Editing an antibody Fv against a bacterial HTH arsR-type domain-containing protein

The target is a bacterial HTH arsR-type domain-containing protein: MRDYSNMEANVEQAVELLKAMGNQHRLMILCVLQEEELSVSQLNERFPIPQSSLSQHLAWLRRAGFVKTRREAQTIYYRLDNDAVIDIIAMLHKHYCAD

The starting Fv, numbered sequentially along each chain, is: VH: DVQLQESGPSLVKPSQTLSLTCSVTGDSITSIFWSWIRKFPGNRLEYMGFVNLFTNTWYNPSLKSRISITRDTSKNQYYLDLNSVTTEDTATYYCANDDDGYWGQGTLVTVSA VL: DIVLTQSPATLSVTPGNSVSLSCRASQSIEGLLHWYQQKSHESPRLLIKYTEERASGIPSRFSGSGSGTDFTLSINSVETEDFGMYFCQQDEDDNETFGGGTKLEIK

Predicted structure:
Amino acid sequence: MRDYSNMEANVEQAVELLKAMGNQHRLMILCVLQEEELSVSQLNERFPIPQSSLSQHLAWLRRAGFVKTRREAQTIYYRLDNDAVIDIIAMLHKHYCAD
Amino acid sequence: DVQLQESGPSLVKPSQTLSLTCSVTGDSITSIFWSWIRKFPGNRLEYMGFVNLFTNTWYNPSLKSRISITRDTSKNQYYLDLNSVTTEDTATYYCANDDDGYWGQGTLVTVSA
Amino acid sequence: DIVLTQSPATLSVTPGNSVSLSCRASQSIEGLLHWYQQKSHESPRLLIKYTEERASGIPSRFSGSGSGTDFTLSINSVETEDFGMYFCQQDEDDNETFGGGTKLEIK
Repeated sequence: MRDYSNMEANVEQAVELLKAMGNQHRLMILCVLQEEELSVSQLNERFPIPQSSLSQHLAWLRRAGFVKTRREAQTIYYRLDNDAVIDIIAMLHKHYCAD
Repeated sequence: DVQLQESGPSLVKPSQTLSLTCSVTGDSITSIFWSWIRKFPGNRLEYMGFVNLFTNTWYNPSLKSRISITRDTSKNQYYLDLNSVTTEDTATYYCANDDDGYWGQGTLVTVSA
Repeated sequence: DIVLTQSPATLSVTPGNSVSLSCRASQSIEGLLHWYQQKSHESPRLLIKYTEERASGIPSRFSGSGSGTDFTLSINSVETEDFGMYFCQQDEDDNETFGGGTKLEIK
């Protein structure tokens, strides 16, 4: 935190990451994916939004680099693929989804 | 409103690198995906790739290792480099933000000996 | 790659009539399909995103529908400013492709 020359660029990326995660549906998707790799159908079983809306959020998350895909036959599976996103989701899970 | 403007050479020789700049102005608080698309003679569109605010990129496999898309946040610009061009790379090149569907005016680049 | 086939290649219409433009995907997609309009000497303009969601400022005479492999752009009561090229685009699984386009022209 002592190097001011990097601060403005890094803050912008951090702000945009937090804004991206500040969508209720995207945050729920990321929380569910922290435990396992899931398909669109499997995610849709876990929470009740239209499957088309879920697919739109997953496409956005993939393009953002927050999730990664793996194709198995005709099915696409999603998993978290960003260290910062993983860490933030773990912290939020600890505070709001206590076991 | 976001405005995008392409700049760069209009004529490039075969085997050279095509380098274009997209200058972005305006407030685009919701847009993080910045892309290059080209339109060939005959109205065929090709999505070339994107760069995002988080520095992730995606490139069309047809362009493989020839393409590089980068961003300079201090200048509010992003760039296209296309290596080893041929006459088949002659096209109108557009920069665009994908989230809001804003495109630049496009710049015609001709590849000719 | 997912191939998008647009038909017809050219559609002639008298202003005031309604038309439908087809985009067919080579394999099923999750509705991640967008429609663009490009008039002569202009940049493309987003009309419809995600199959049916009109972009900001797009008149209600434009609508989209479809699922799986078959998608349609409908224009109710075509106006003279609507003539030009129409393209579909898909964004499935890091596979960004455009259709070949449909030219809408005055009859």

Every structure here, and every gain, loss or tie, is a computed estimate rather than a measurement.

The thing to know about the first variant, heavy-chain I29L, is that it leaves the predicted interaction with the target about where it was. Ile29 in CDR-H1 has no lasting contact, and leucine only grazes target Glu16. Light-chain Glu30 picks up a hydrogen bond to target Gln51 without evident benefit. The starting Fv remains the working design.

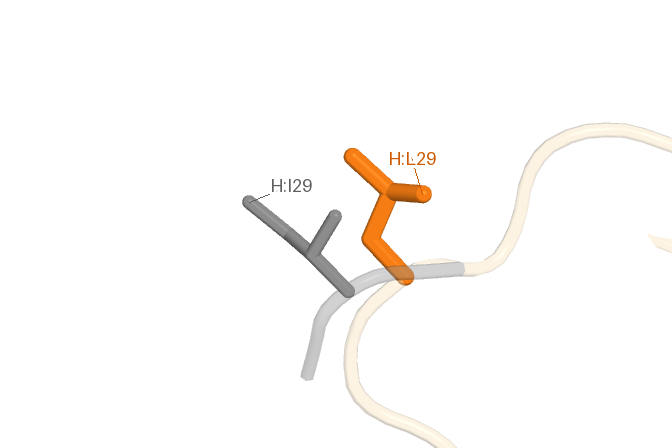
Heavy-chain I29L, with the old side chain gray and the new one orange; target residues, blue in close-ups, are too distant to appear here. Dashes in these pictures mark polar contacts in a single prediction; the text goes by what most predictions agree on, which may be fewer bonds.

Predicted affinity after heavy-chain I29L plus light-chain D93N stands level with that of the working design. Heavy-chain Leu29 stays off the target. In CDR-L3, asparagine keeps the aspartate's hydrogen bond to target Thr69 and its contact with Ile76, but, being uncharged, gives up the salt bridge to Arg71. That bridge seems dispensable, and neither edit is kept.

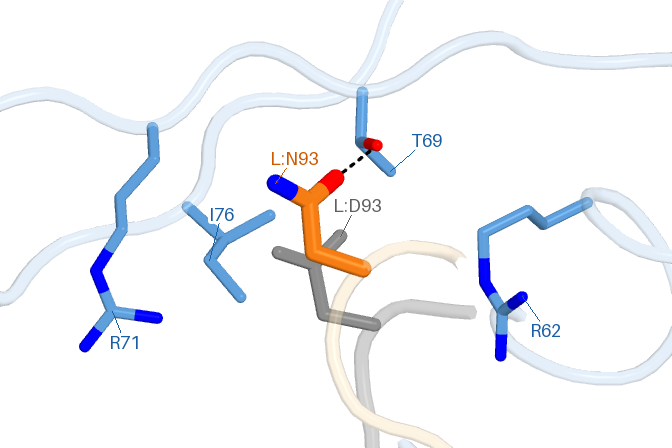
Light-chain D93N beside target Arg62, Thr69, Arg71 and Ile76.

Once heavy-chain F50E and F54Y are introduced in CDR-H2, the Fv is predicted to become a weaker binder. Glu50 replaces a ring resting against target Arg63 with a salt bridge, while light-chain Asp91 loses its own bridge to that arginine. Heavy-chain Tyr54 keeps the phenylalanine's contacts, reaches target Trp60 and hydrogen-bonds to the backbone of Glu16. The acids may compete for Arg63, or the hydroxyl may be costly to bury, but the effects can't be separated. Both edits are dropped.

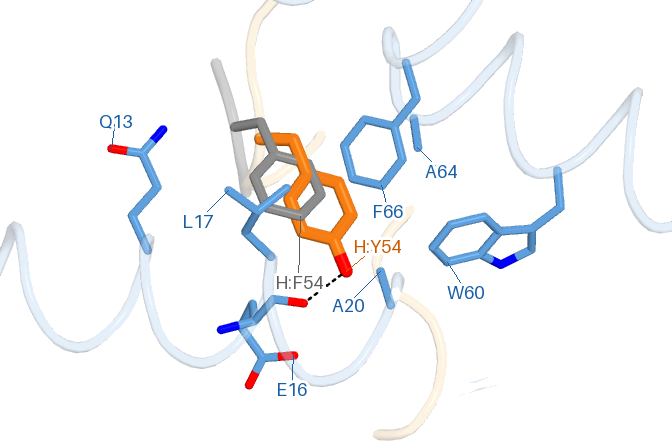
Heavy-chain F54Y among target Glu16, Leu17, Trp60, Ala64 and Phe66.

If I had to sum up the prediction for heavy-chain F54L in a word, it'd be better. Phenylalanine lies against target Glu16, Leu17, Ala64 and Phe66, whereas leucine settles against Gly65, Phe66 and Asn82. Nearby, heavy-chain Ile32 gains contact with target Arg63, heavy-chain Asn52 meets target Ala64, and heavy-chain Arg71 forms a salt bridge with target Glu16. In exchange, heavy-chain Phe33 leaves target Trp60 and Ala64, and heavy-chain Phe50 leaves target Arg63. A smaller hydrophobic side chain may let the loops seat more comfortably. F54L joins the working design.

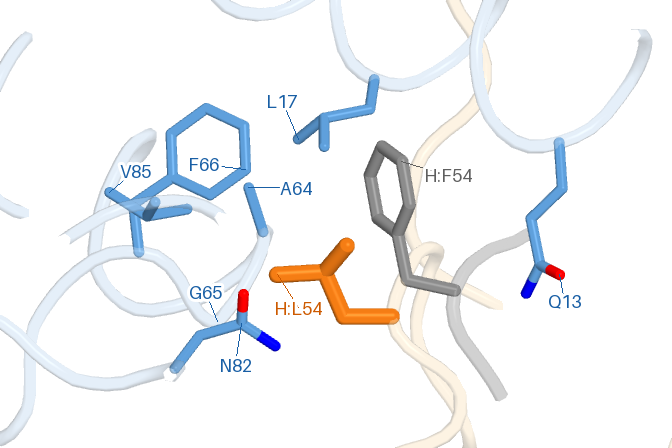
Heavy-chain F54L with target Leu17, Ala64, Gly65, Phe66 and Asn82.

What to know about light-chain D93S with D94H is that the pair weakens the modelled interaction. These CDR-L3 aspartates form salt bridges with target Arg71 and Arg62, respectively. Serine instead hydrogen-bonds to target Thr69, and histidine only brushes Arg62. Light-chain Glu92 takes up a bridge to target Arg71, while light-chain Glu30 loses its bond to target Gln51. Since removing the charge at 93 was tolerated earlier, I suspect position 94, though this variant doesn't isolate it. Both aspartates stay.

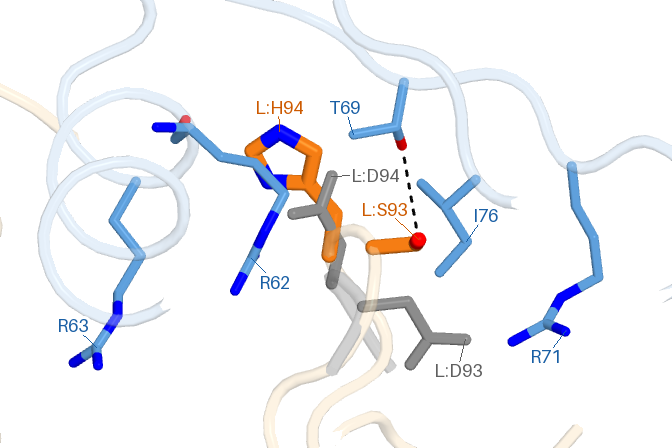
Light-chain D93S and D94H near target Arg62, Thr69 and Arg71.

Computed affinity after light-chain E92V stands above that of the working design. Both side chains at this CDR-L3 position lean on target Ile76, but valine offers a nonpolar surface, which plausibly suits isoleucine better than a charged neighbour does. Light-chain Glu30 also trades its hydrogen bond to target Gln51 for one to Tyr78 and contact with Val40, and light-chain Asp94 closes up against target Arg62. The edit is carried forward.

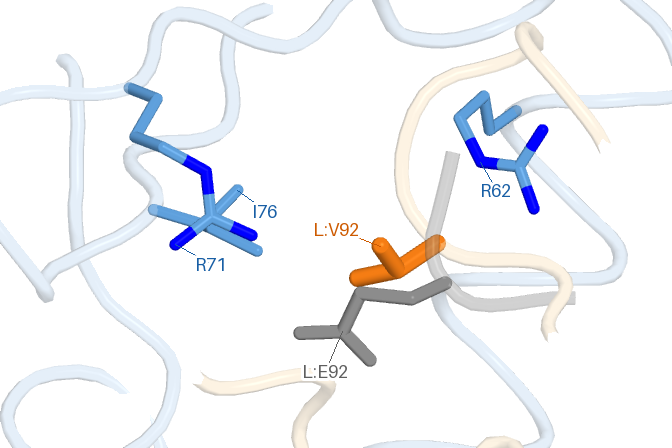
Light-chain E92V with target Arg62, Arg71 and Ile76.

With heavy-chain F50Y and light-chain E30Q introduced, the Fv is expected to bind neither more tightly nor more weakly. The heavy-chain ring goes from resting on target Arg63 to skimming Arg62. In CDR-L1, glutamine keeps target Val40, loses Ile76 and hydrogen-bonds to Ser55 in place of Tyr78. Light-chain Glu96 gains a salt bridge to target Arg62, while light-chain Gln27 and Ser28 let go of target Arg71. The gains and losses may cancel, and neither edit is adopted.

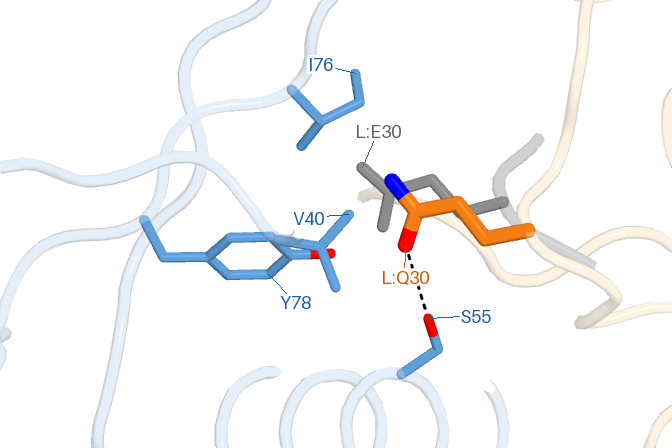
Light-chain E30Q beside target Val40, Ser55, Ile76 and Tyr78.

In a word, the prediction for heavy-chain F33I with L53F is better. In CDR-H1, isoleucine holds on to target Arg63 but gives up Ala64. In CDR-H2, Leu53 hardly reaches target Glu16 and Ala20, whereas phenylalanine presses against both, as well as Ala64 and Phe66. Heavy-chain Leu54 loses its contact with target Phe66. The larger ring filling a mostly nonpolar patch is an appealing explanation, but the credit belongs to the pair, and both enter the working design.

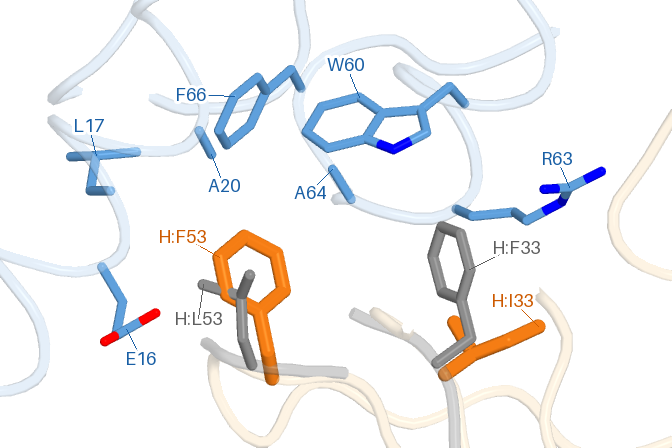
Heavy-chain L53F and F33I with target Glu16, Ala20, Arg63, Ala64 and Phe66.

The main point about heavy-chain D98E is that it leaves the predicted interaction essentially alone. In the working design, Asp98 in CDR-H3 has no steady partner, and the longer glutamate only just reaches target Arg63. Light-chain Asp91 loses its salt bridge to target Arg62 at no clear cost. The edit is set aside.

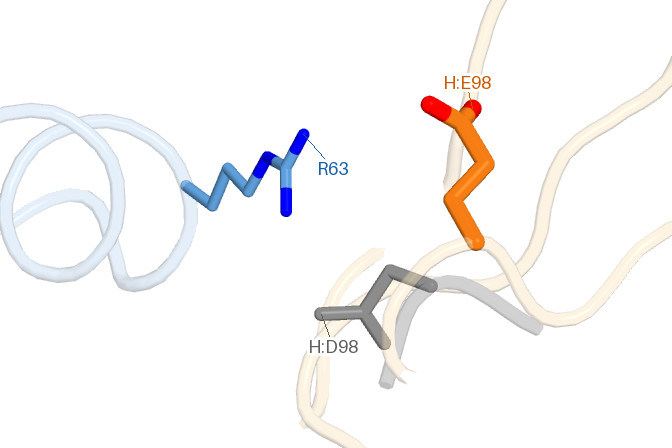
Heavy-chain D98E near target Arg63.

Modelled affinity after heavy-chain I32K is on a par with that of the working design. Ile32 in CDR-H1 sits against target Trp60, Arg63 and Ala64, and lysine keeps none of this. Heavy-chain Leu54 regains target Phe66, but the contacts don't really explain why the loss costs so little. Isoleucine stays.

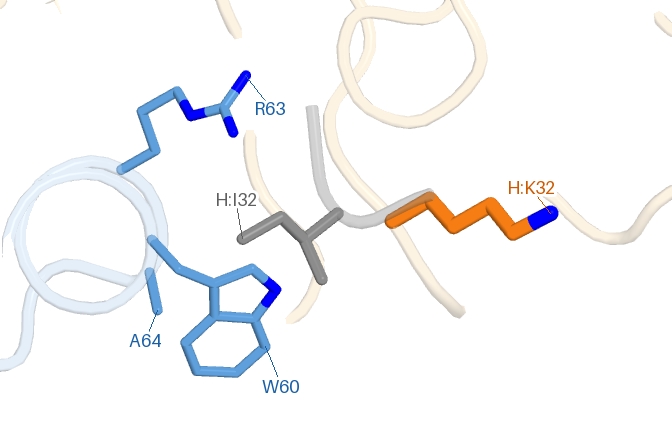
Heavy-chain I32K with target Trp60, Arg63 and Ala64.

Once heavy-chain F50V is in place, predicted binding is neither tighter nor weaker. By now Phe50 makes only glancing contact with target Arg63, so there is probably little to lose when valine falls short of it. Heavy-chain Trp58 gains contact with target Gly65. The working design is unchanged.

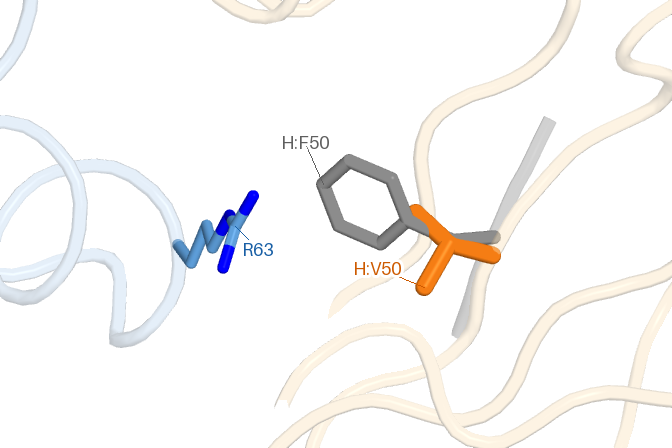
Heavy-chain F50V near target Arg63.

My one word for the computed effect of light-chain S28G would be neutral. The CDR-L1 serine lightly touches target Gln74 and Ile76, while glycine makes a backbone hydrogen bond to target Arg71. The extra flexibility of glycine might offset that bond. The edit isn't kept.

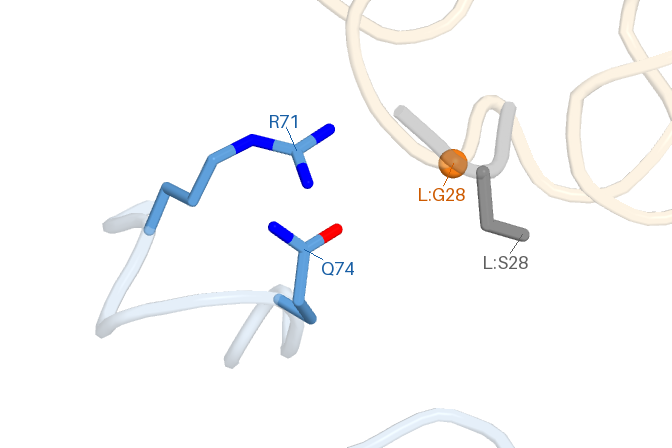
Light-chain S28G beside target Arg71 and Gln74.

The thing to know about light-chain D91V is that it strengthens the predicted interaction. Asp91 in CDR-L3 forms salt bridges with target Arg62 and Arg63, and valine gives these up while keeping the backbone hydrogen bond to Arg62. Light-chain Glu96 now bridges to both arginines, and the backbone of light-chain Asp93 bonds to target Arg62. My reading is that the loop had more acids than it needed here, so valine spares it burying a charge while the arginines still find a partner. D91V joins the working design.

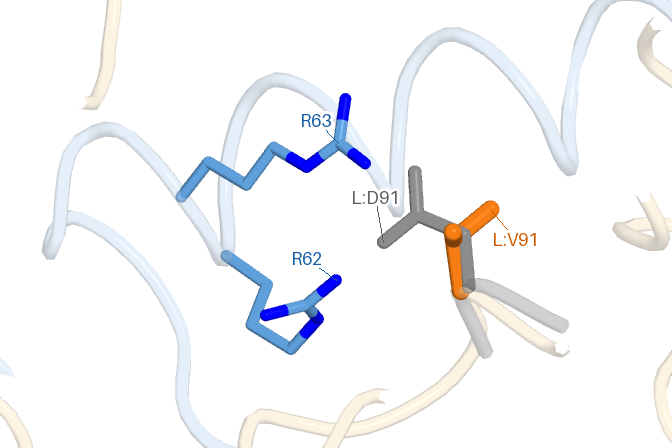
Light-chain D91V with target Arg62 and Arg63.

Expected affinity after light-chain L32A stands below that of the working design. Leu32 in CDR-L1 lies along a target helix at Ser55, Gln56 and Ala59, and alanine is too short to reach it. Light-chain Glu30 also loses its hydrogen bonds to target Ser55 and Tyr78, along with its packing against that tyrosine. New contacts from light-chain Ser28 to target Gln74, and from light-chain Tyr50 to target Ser52 and Ser55, apparently don't compensate. Leucine, which seems both to cover the helix and to help position its loop, stays.

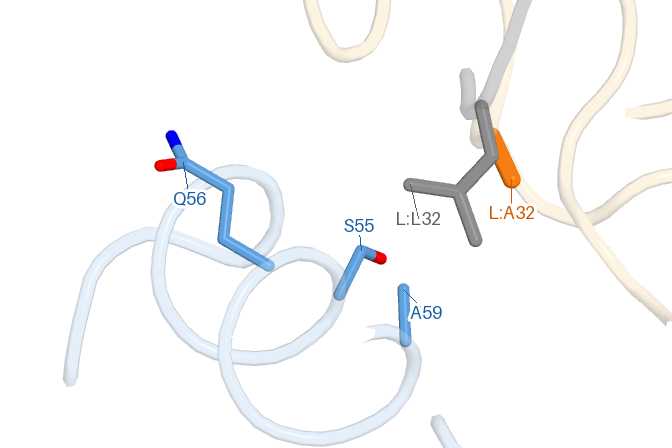
Light-chain L32A facing target Ser55, Gln56 and Ala59.

Once heavy-chain T55V and D98S are introduced, the Fv is modelled as neither a tighter nor a weaker binder. Position 55 in CDR-H2 merely skims target Gln13 before and after, and position 98 does the same with target Arg63. Both look peripheral, and neither edit is retained.

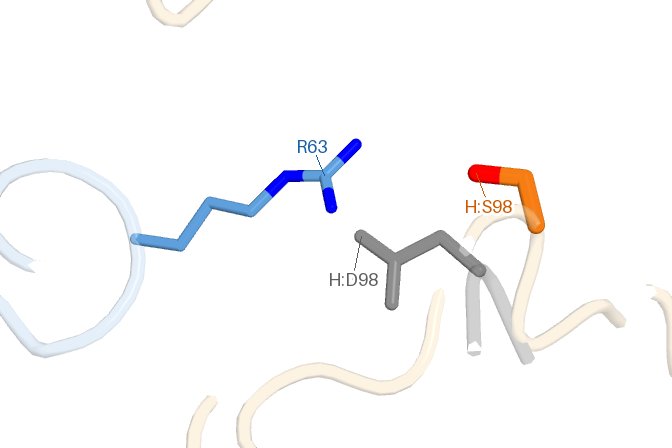
Heavy-chain D98S near target Arg63.

Summed up in a word, light-chain D93E is predicted to be neutral. Asp93 offers a backbone hydrogen bond to target Arg62, whereas glutamate instead lies against Arg71 and forms a salt bridge with it. As with D93N, a bridge from this position seems to matter little. Aspartate stays.

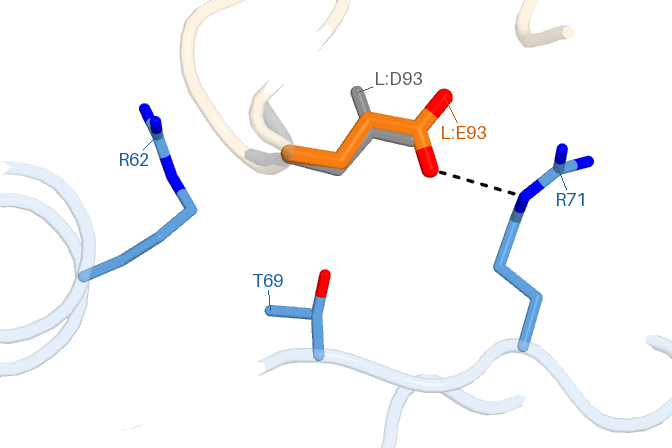
Light-chain D93E with target Arg62, Thr69 and Arg71.

What matters about light-chain E53R is that it leaves the computed interaction much the same. Glu53 in CDR-L2 has no regular contact, while arginine hydrogen-bonds to target Gln56, and light-chain Asp94 gains a salt bridge to target Lys68. Such polar contacts may do little more than replace bonds to water. The edit is left out.

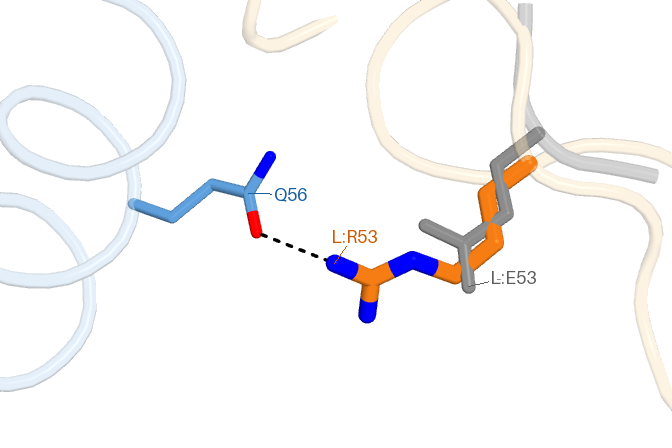
Light-chain E53R beside target Gln56.

Predicted affinity after heavy-chain D98S alone stands level with that of the working design. Serine, like aspartate, only brushes target Arg63. Taken with D98E, this suggests that neither charge nor length counts for much here, and the edit is not carried forward.

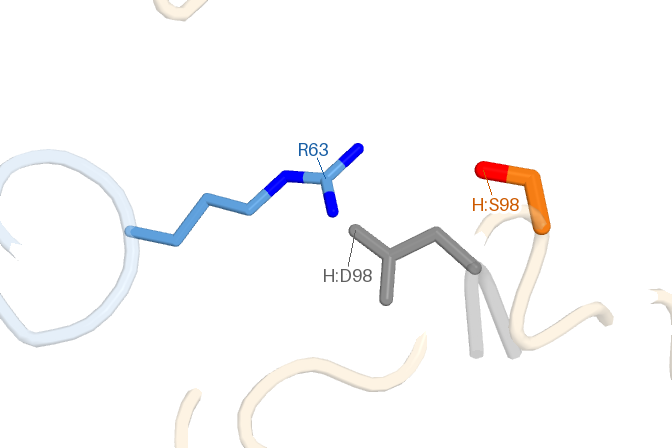
Heavy-chain D98S as a lone edit, with target Arg63.

The best design overall carries heavy-chain F33I, L53F and F54L with light-chain D91V and E92V. It is predicted to bind far better than the starting Fv, and its interface is modelled with confidence.

Its sequence is: VH: DVQLQESGPSLVKPSQTLSLTCSVTGDSITSIIWSWIRKFPGNRLEYMGFVNFLTNTWYNPSLKSRISITRDTSKNQYYLDLNSVTTEDTATYYCANDDDGYWGQGTLVTVSA VL: DIVLTQSPATLSVTPGNSVSLSCRASQSIEGLLHWYQQKSHESPRLLIKYTEERASGIPSRFSGSGSGTDFTLSINSVETEDFGMYFCQQVVDDNETFGGGTKLEIK

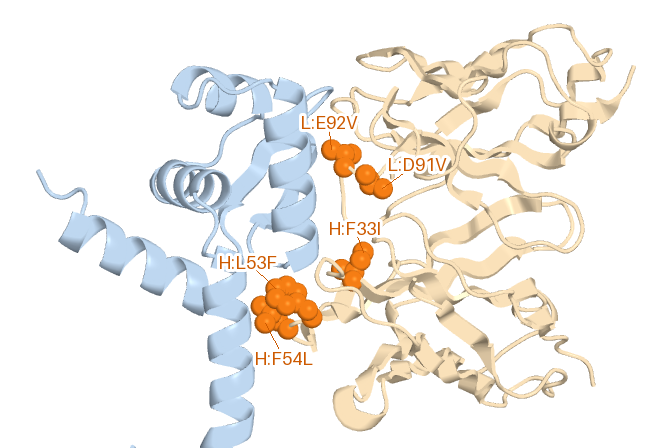
The whole final complex, with the target pale blue, the binder pale orange and the side chains that differ from the start as orange spheres.

On the heavy-chain side, the predictions favor hydrophobic side chains of suitable size. Phe53 and Leu54 cover the target patch formed by Glu16, Leu17, Ala20, Ala64 and Phe66. Leucine beats phenylalanine at 54, while the evidence for heavy-chain Phe53 is shared with Ile33, which rests on target Arg63. Heavy-chain Asn52 hydrogen-bonds to the target backbone at Arg63 and Ala64, and heavy-chain Ile32 packs alongside, though lysine is tolerated there.

On the light-chain side, they favor valines at 91 and 92, backbone hydrogen bonds from 91 through 93 to target Arg62, and acids placed where they pair well: light-chain Asp94 with target Arg62, and light-chain Glu96 with target Arg62 and Arg63. Light-chain position 32 does better with leucine's reach to the target helix, next to light-chain Glu30 bonding to target Ser55 and Tyr78.

The predictions argue against shrinking light-chain Leu32 to alanine, removing the light-chain acids at 93 and 94 together, or combining heavy-chain F50E with F54Y. Extra polar contacts at the edges bring no clear predicted gain. Even around this target's arginines, the predictions favor well-fitted nonpolar side chains beside a few well-placed acids over as much negative charge as possible.